The target is Replication initiator A N-terminal domain-containing protein, from Eubacteriales.

Target sequence: MKENISFEFIKSDKTEPNIYYRIPKILFESSVFEDLSTDAKYLYSFMLDRVSLSSKNKWIDPDGRVYIIYTVKQVCEILKCGKDKASKLLAELDSENGIGLIERVRRGLCKPDKIYVKDIVVRKDHVDKKESAASENATSGDRFNRLQEGEKQRS

Starting minibinder sequence: SLLALFDSGAEITEEQFKRLLAIAMDRSDEALFARLYRRFKDDLSMRLIFEYFYAHYQIQKEEAEEANQ

Predicted structure:
């Protein structure tokens, strides 16, 4: 069965009909992920979507960790790539060969691996009480070599 | 019911498809899996969803068989 796809302008009275993958902004905004390829960032995001689905269906090991299945063949199909690239993308993500956003657990010969996906956790230190101090020190009047700017005293 | 809607040949949403797959898993209904596969195998998105549910179904069966030994 083929889908009939057209492109129409978005109008203010439209609801959102689309289903989305959620891509964590931190993958593109933090230097921690600078060496992670763009395709690996997408693959991790697709895996997060499967985590949500596995969690809903209670596909969980006895320790309460949600696991997913994502084979090399499935990577090839969704990213339109060859097996060598798909294997490299999985290796970029895994703890053994790459950044460690996933852990792959062998299940035996000819069986797909269980994949445990890790959340990206940003720790907030106990300095949030002091966040405003730097902005007060940034009131500055004068570093323009032109007519005033504006400057630019901000409270 | 959702199964009756599917049996009638009506178009179903991706969420309805996932619910039918969950029903097939809960009942160990291989005939329902086969019908769902035949109807949607040529839609890449739906086929990937089917394969995901079916892989987990097979894991459940394997684990149940090991527990009975």
């Amino acid at each position: 069965m083929k889908e009939n796809i057209s492109f129409e302008f978005i109008k203010s009275d439209k609801t959102e009909p689309n289903i989305y993958y959620r891509i964590p902004k931190i993958l593109f905004e933090s230097s921690v992920f600078e060496d992670l390829s763009t395709d690996a960032k997408y693959l991790y995001s697709f895996m997060l979507d499967r985590v949500s689905l596995s969690s809903k269906n209670k596909w969980i090991d006895p320790d309460g960790r949600v696991y997913i299945i994502y084979t090399v063949k499935q990577v090839c199909e969704i990213l339109k790539c060859g097996k060598d690239k798909a294997s490299k993308l999985l290796a970029e993500l895994d703890s053994e060969n790459g950044i460690g956003l996933i852990e792959r657990v062998r299940r035996g010969l000819c069986k797909p691996d269980k994949i445990y996906v890790k959340d990206i956790v940003v720790r907030k230190d106990h300095v949030d009480k002091k966040e405003s101090a730097a902005s007060e020190n940034a009131t500055s009047g004068d570093r323009f070599n032109r007519l005033q700017e504006g400057e630019k005293q901000r409270s | 019911s959702l199964l009756a809607l599917f049996d009638s040949g009506a178009e179903i949403t991706e969420e309805q498809f996932k619910r039918l797959l969950a029903i097939a898993m809960d009942r160990s209904d291989e005939a329902l899996f086969a019908r769902l596969y035949r109807r949607f195998k040529d839609d890449l998105s739906m086929r990937l969803i089917f394969e995901y549910f079916y892989a987990h179904y097979q894991i459940q069966k394997e684990e149940a068989e090991e527990a009975n030994q």

All structures and outcomes described here are predictions from a structural model, untested by experiment.

The first variant combines Asp43Arg, Leu44Tyr and Glu51Arg in the binder, and predicted affinity falls sharply against the starting design, our baseline. Binder Asp43 and Glu51 originally sit near like charges, target Glu3 and Glu77 respectively, while Leu44 grazes target Glu77 and Lys80. Reversing those binder charges looks sensible, but the variant cannot be placed reliably, and no single substitution can be blamed.

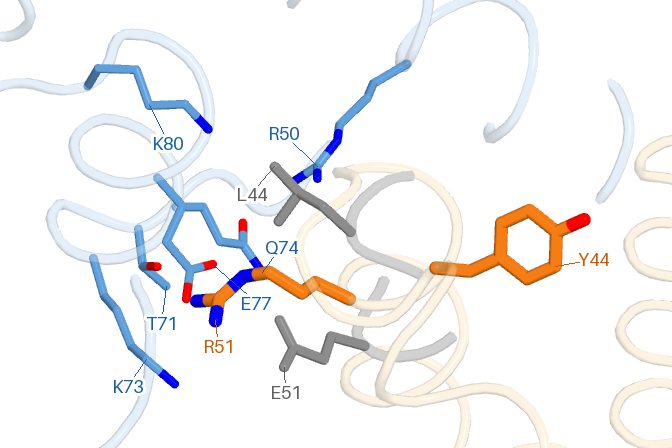
Glu51Arg and Leu44Tyr are overlaid on the baseline pose near target Lys73, Gln74, Glu77 and Lys80, with old side chains gray, new ones orange and target residues blue. Each close-up shows one of several predicted models, with close polar atoms joined by dashes; a bond that most other predictions lack is treated as absent in the text.

Ala22Val, in binder helix 2, leaves predicted affinity essentially unchanged. Both side chains only brush target Asn57, so the extra carbons probably bury little surface. Binder Phe53 loses its contact with that asparagine at no evident cost.

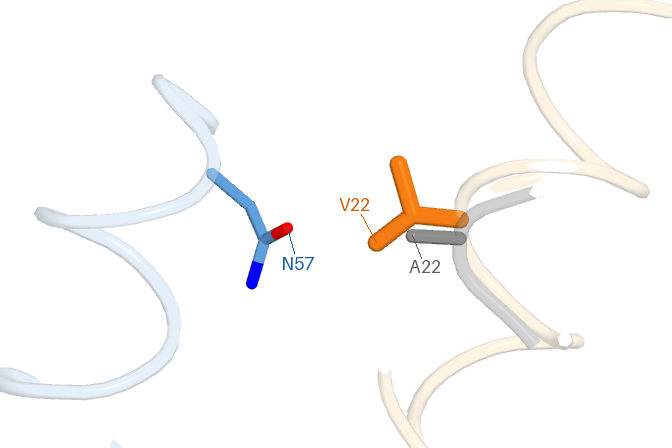
Ala22Val is shown beside target Asn57.

Phe53Gly, in binder helix 4, comes out far behind in the prediction. The phenylalanine ring rests against target Leu53, Asn57 and Trp59, and without it no dependable binding mode emerges. Glycine presumably leaves this largely hydrophobic patch uncovered.

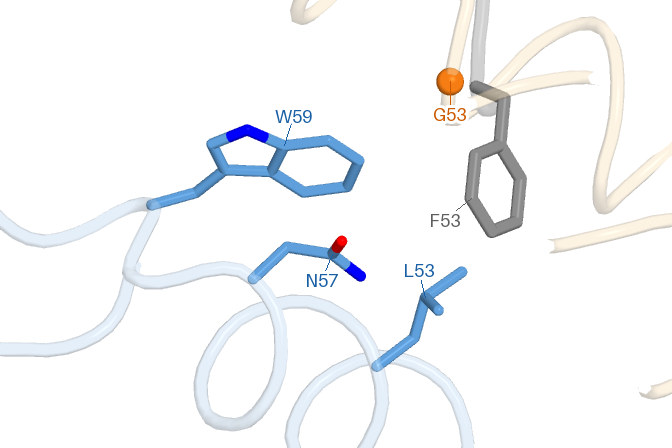
Phe53Gly is shown with target Leu53, Asn57 and Trp59.

With His56Leu, one turn along the same helix, predicted affinity falls. The histidine lies against target Trp59, Tyr67 and Ile69, whereas the leucine variant's placement is uncertain. A flat ring may fit these aromatic neighbours better than a branched chain does.

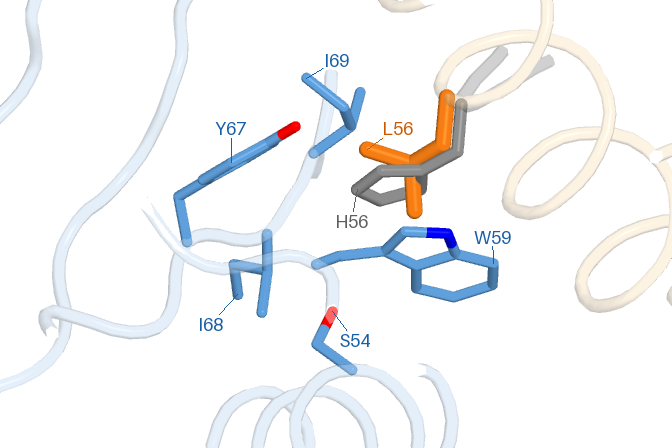
His56Leu is shown among target Trp59, Tyr67 and Ile69.

Asp42Asn comes out level in the prediction and is not kept. Neither residue at this binder loop position touches the target consistently, which may be why removing the charge matters little. Elsewhere, binder Leu48 gains contact with target Gln74.

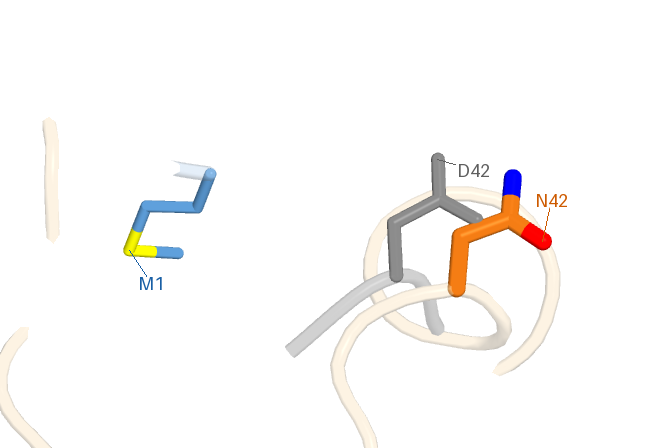
Asp42Asn is shown with target Met1.

Together, Glu14Gln and Phe17Ala in helix 2 and Ala67Arg in helix 4 come out ahead in the prediction. Binder position 14 skims target Ile19 before and after, and positions 17 and 67 make no lasting contact. Binder Leu48 now meets target Gln74, and binder Glu51 hydrogen-bonds to it. The benefit may be indirect and cannot be assigned to one substitution. All three enter the baseline.

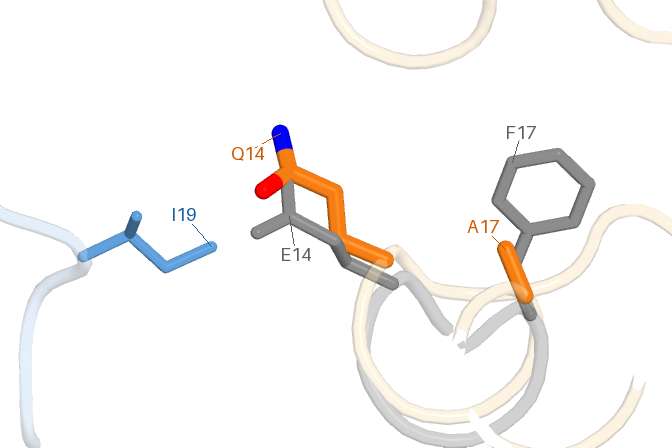
Glu14Gln and Phe17Ala are shown with target Ile19.

Predicted affinity falls with Ala22Pro. Neither residue engages the target steadily, but binder Lys18 leaves target Leu53 and binder Glu51 loses its bond to target Gln74, although binder Leu48 reaches target Ile78. Proline lacks the backbone hydrogen that a helix uses for bonding, so it may distort helix 2.

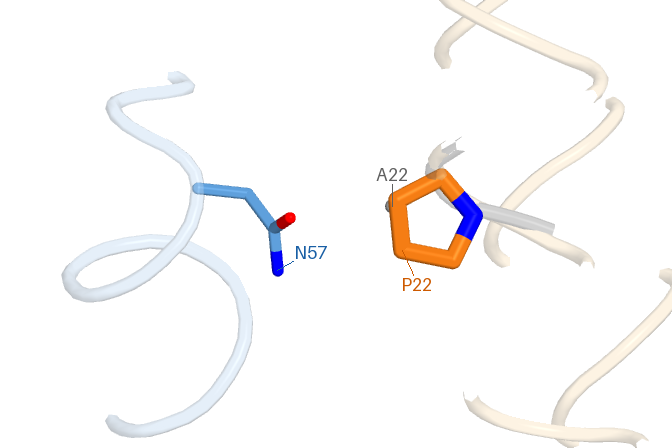
Ala22Pro is shown with target Asn57.

Phe53Leu brings a steep fall in predicted affinity. The baseline ring covers target Leu53 and Trp59, while the leucine variant finds no convincing position. Taken with the glycine result, this suggests that the patch needs phenylalanine's size and shape as well as its hydrophobicity.

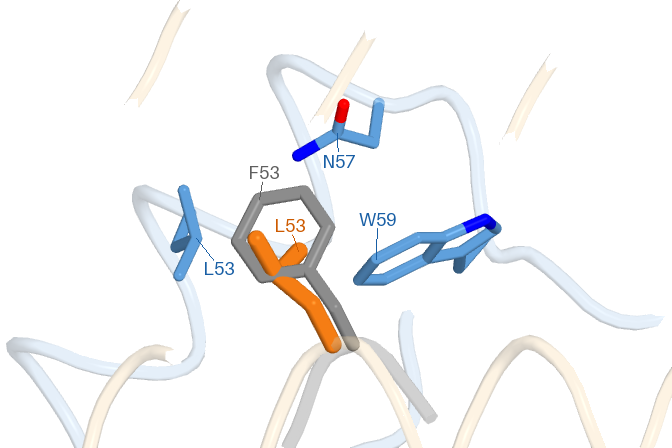
Phe53Leu is shown beside target Leu53, Asn57 and Trp59.

The variant carrying Met25Leu, Glu51Asn and Glu62Leu lands far behind in the prediction. In the baseline, binder Met25 leans on target Trp59, Glu51 bonds to target Gln74, and Glu62 forms salt bridges with target Arg107 and Lys111. Leucine cannot pair with those charges, a plausible cost, but the new arrangement is too uncertain to interpret.

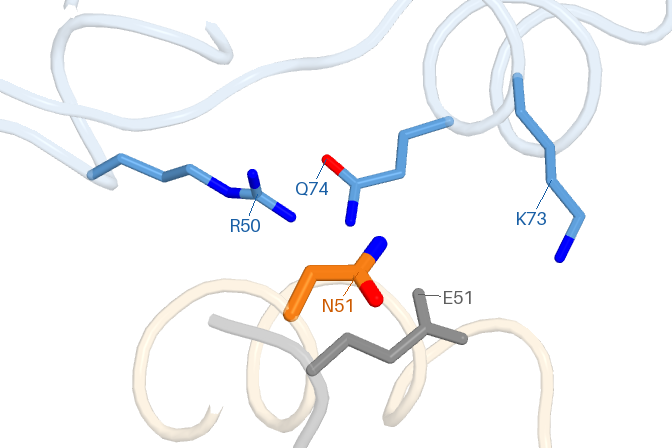
Glu51Asn is overlaid on the baseline pose near target Arg50, Lys73 and Gln74.

When Leu44Arg, Leu48Tyr and Ala55Phe are combined in helix 4, predicted affinity falls. Binder Tyr48 stays against target Gln74 and adds a hydrogen bond to target Glu77, while Phe55 extends from target Ile69 to Thr71 and Pro112. Binder Arg44, however, trades contact with target Glu77 for a place near the positive target Lys80. Repulsion or crowding may outweigh the added contacts.

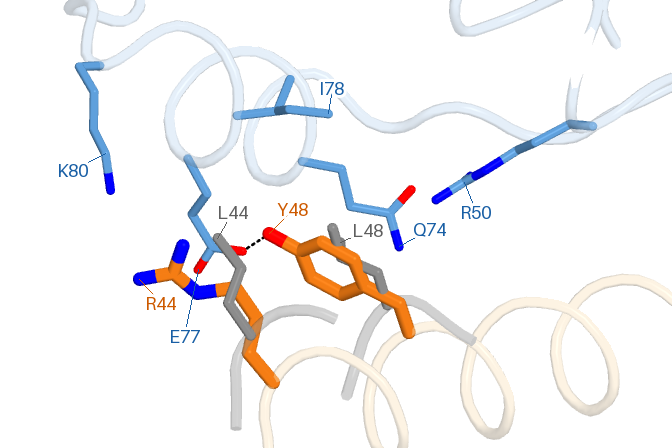
Leu48Tyr and Leu44Arg are shown with target Gln74, Glu77 and Lys80.

Leu44Phe makes no appreciable difference to predicted affinity, so the baseline stands. The ring lies against target Glu77 as leucine does, suggesting room for bulk but no reward for it. Binder Leu48 and Glu51 lose their interactions with target Gln74, which therefore seem dispensable.

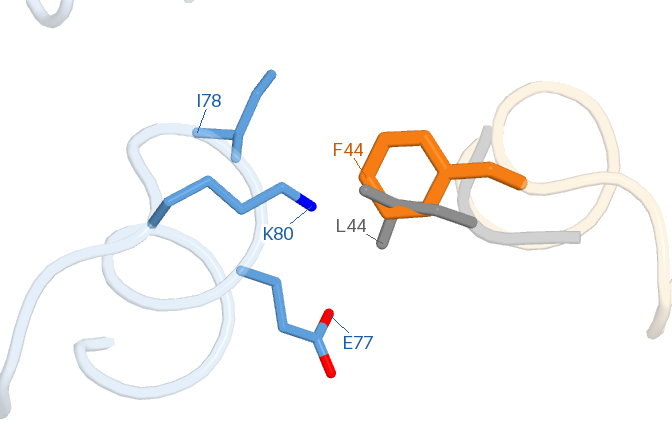
Leu44Phe is shown near target Glu77, Ile78 and Lys80.

Glu51Asp, Phe53His and Gln60Asn together put the design far behind in the prediction. The original binder residues respectively bond to target Gln74, cover target Leu53 and Trp59, and graze that tryptophan. No trustworthy complex emerges for the variant. A smaller, polar ring at binder position 53 is a reasonable suspect given the earlier results there, though it is not tested alone.

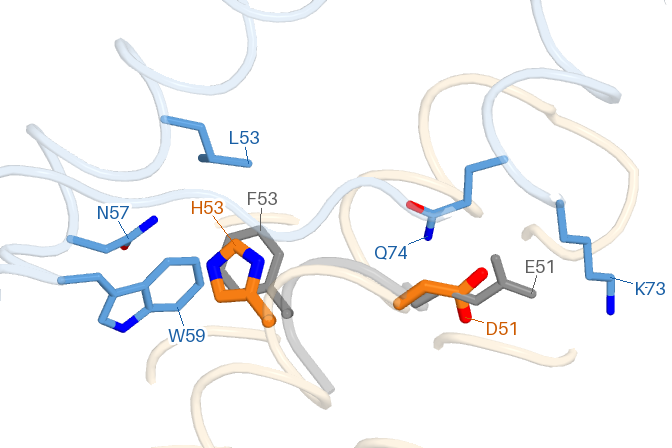
Phe53His and Glu51Asp are shown with target Leu53, Trp59, Lys73 and Gln74.

Arg47Trp, in helix 4, comes out behind in the prediction. The arginine forms a salt bridge with target Glu77, despite lying near the positive target Lys73. Tryptophan hardly reaches that glutamate, and binder Leu48 also parts from target Gln74. The charge pair appears to be worth more than relief from the nearby repulsion.

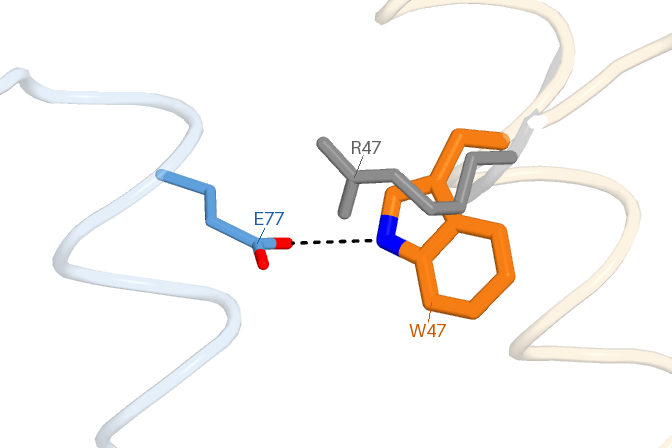
Arg47Trp is shown beside target Glu77.

Predicted affinity falls a long way with Leu48Val, His56Gln and Glu62Ala. The variant shortens the side chain facing target Gln74, removes the ring against target Trp59, Tyr67 and Ile69, and deletes the charge paired with target Arg107 and Lys111. Its binding geometry is unresolved, and any of these losses could contribute.

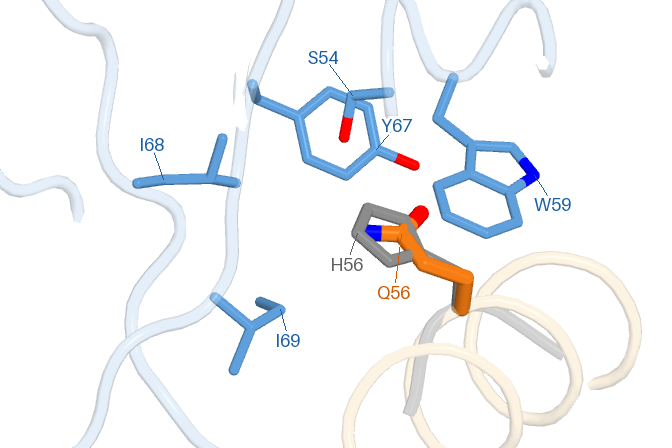
His56Gln is overlaid on the baseline pose among target Trp59, Tyr67 and Ile69.

Gln14Met roughly ties with the baseline in the prediction and is set aside. Glutamine's faint touch on target Ile19 gives way to no stable contact, while binder Leu48 picks up target Ile78. This helix 2 position seems peripheral to the interface.

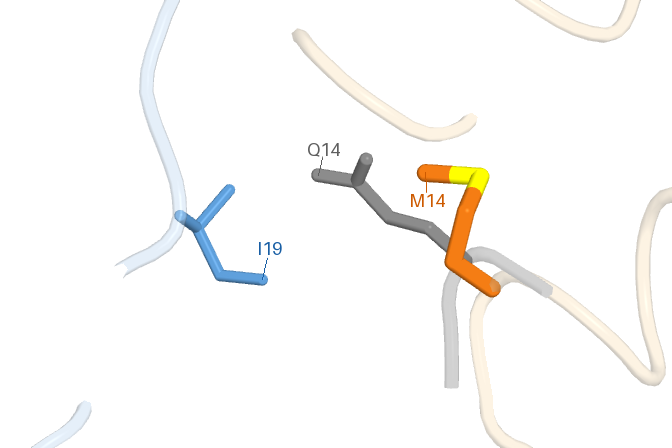
Gln14Met is shown with target Ile19.

With Ala55Ser, Ile59Val and Glu62Lys, predicted affinity falls steeply. Binder Ser55 and Val59 retain their predecessors' contacts, including target Ile69, and the serine bonds to target Gln74. However, binder Tyr52 loses that isoleucine, and binder Leu48 and Glu51 lose that glutamine. Binder Lys62 still touches target Lys111 but forfeits the salt bridges to it and target Arg107. The charge reversal is a likely, unisolated cost, even though binder Glu66 now pairs with target Lys111.

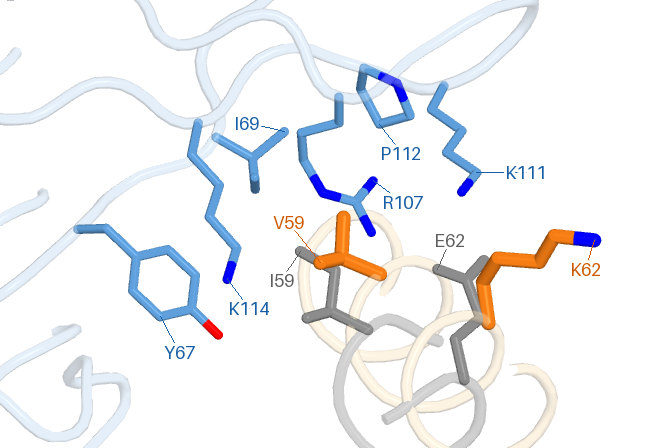
Ile59Val and Glu62Lys are shown near target Ile69, Arg107 and Lys111.

The combination of Leu48Gln, His56Phe and Glu62Trp falls behind in the prediction. Binder Gln48 hydrogen-bonds to target Arg50, Glu77 and the Gln74 backbone, and binder Phe56 adds target Ile68 to histidine's contacts. Binder Trp62, though, merely rests on target Lys111. Its predecessor's salt bridges vanish, as does the one between binder Glu63 and target Lys114, and binder Ala55 leaves target Ile69. The lost charge pairs may outweigh the gains.

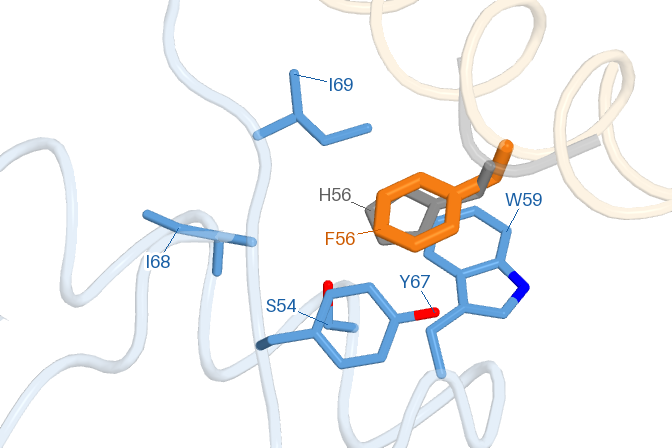
His56Phe is shown among target Trp59, Tyr67, Ile68 and Ile69.

With Tyr52Asn, in helix 4, predicted affinity rises sharply, and the substitution joins the baseline. Tyrosine contacts target Arg50, Leu53, Trp59, Ile68 and Ile69, and hydrogen-bonds to target Ser54 and the Arg50 backbone. Asparagine only sits against that arginine. Elsewhere, binder Leu48, His56 and Ile59 gain target Ile78, Ile68 and Tyr67 respectively, while binder Glu51 loses its bond to target Gln74. The smaller residue may let the helix settle better, but the contacts alone do not explain so large a gain.

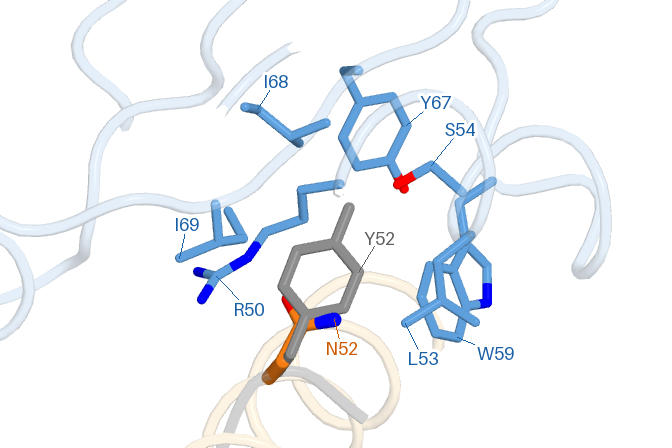
Tyr52Asn is shown with target Arg50, Leu53, Ser54, Trp59, Ile68 and Ile69.

The best design overall carries Glu14Gln, Phe17Ala, Tyr52Asn and Ala67Arg. It comes out far ahead of the start in the prediction, with a confidently modelled interface.

Final sequence: SLLALFDSGAEITQEQAKRLLAIAMDRSDEALFARLYRRFKDDLSMRLIFENFYAHYQIQKEEAEERNQ

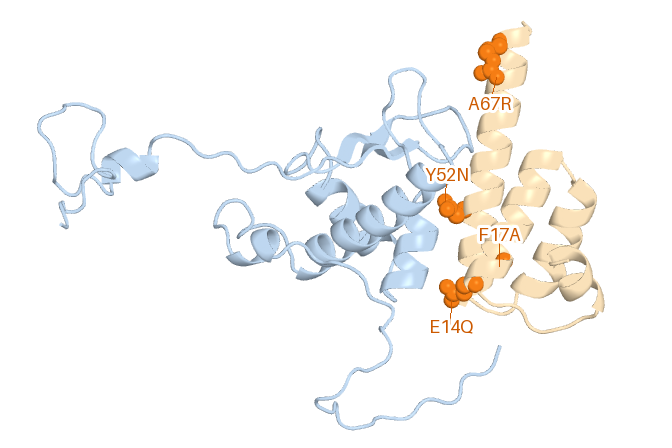
The final complex is shown with the target pale blue, the binder pale orange and the side chains that differ from the start as orange spheres.

Against this target, the predictions favor an interface carried by binder helix 4, supported from helix 2 by Lys18 and Met25 on target Leu53 and Trp59. At its centre they favor phenylalanine at binder position 53, over the same patch, and histidine at 56, against target Trp59, Tyr67, Ile68 and Ile69. Binder Ala55 and Ile59 add nonpolar contact with target Ile69, and compact asparagine is strongly preferred to tyrosine at binder position 52. At the edges they favor complementary charges: binder Arg47 for target Glu77, and binder Glu62 and Glu63 for target Arg107, Lys111 and Lys114.

The predictions argue against shrinking binder Phe53, or placing leucine at 56, tryptophan at 47 or proline at 22. Every variant replacing binder Glu62 also falls behind, though always alongside other substitutions. Added bulk and extra contacts are not, by themselves, a reliable route to higher predicted affinity.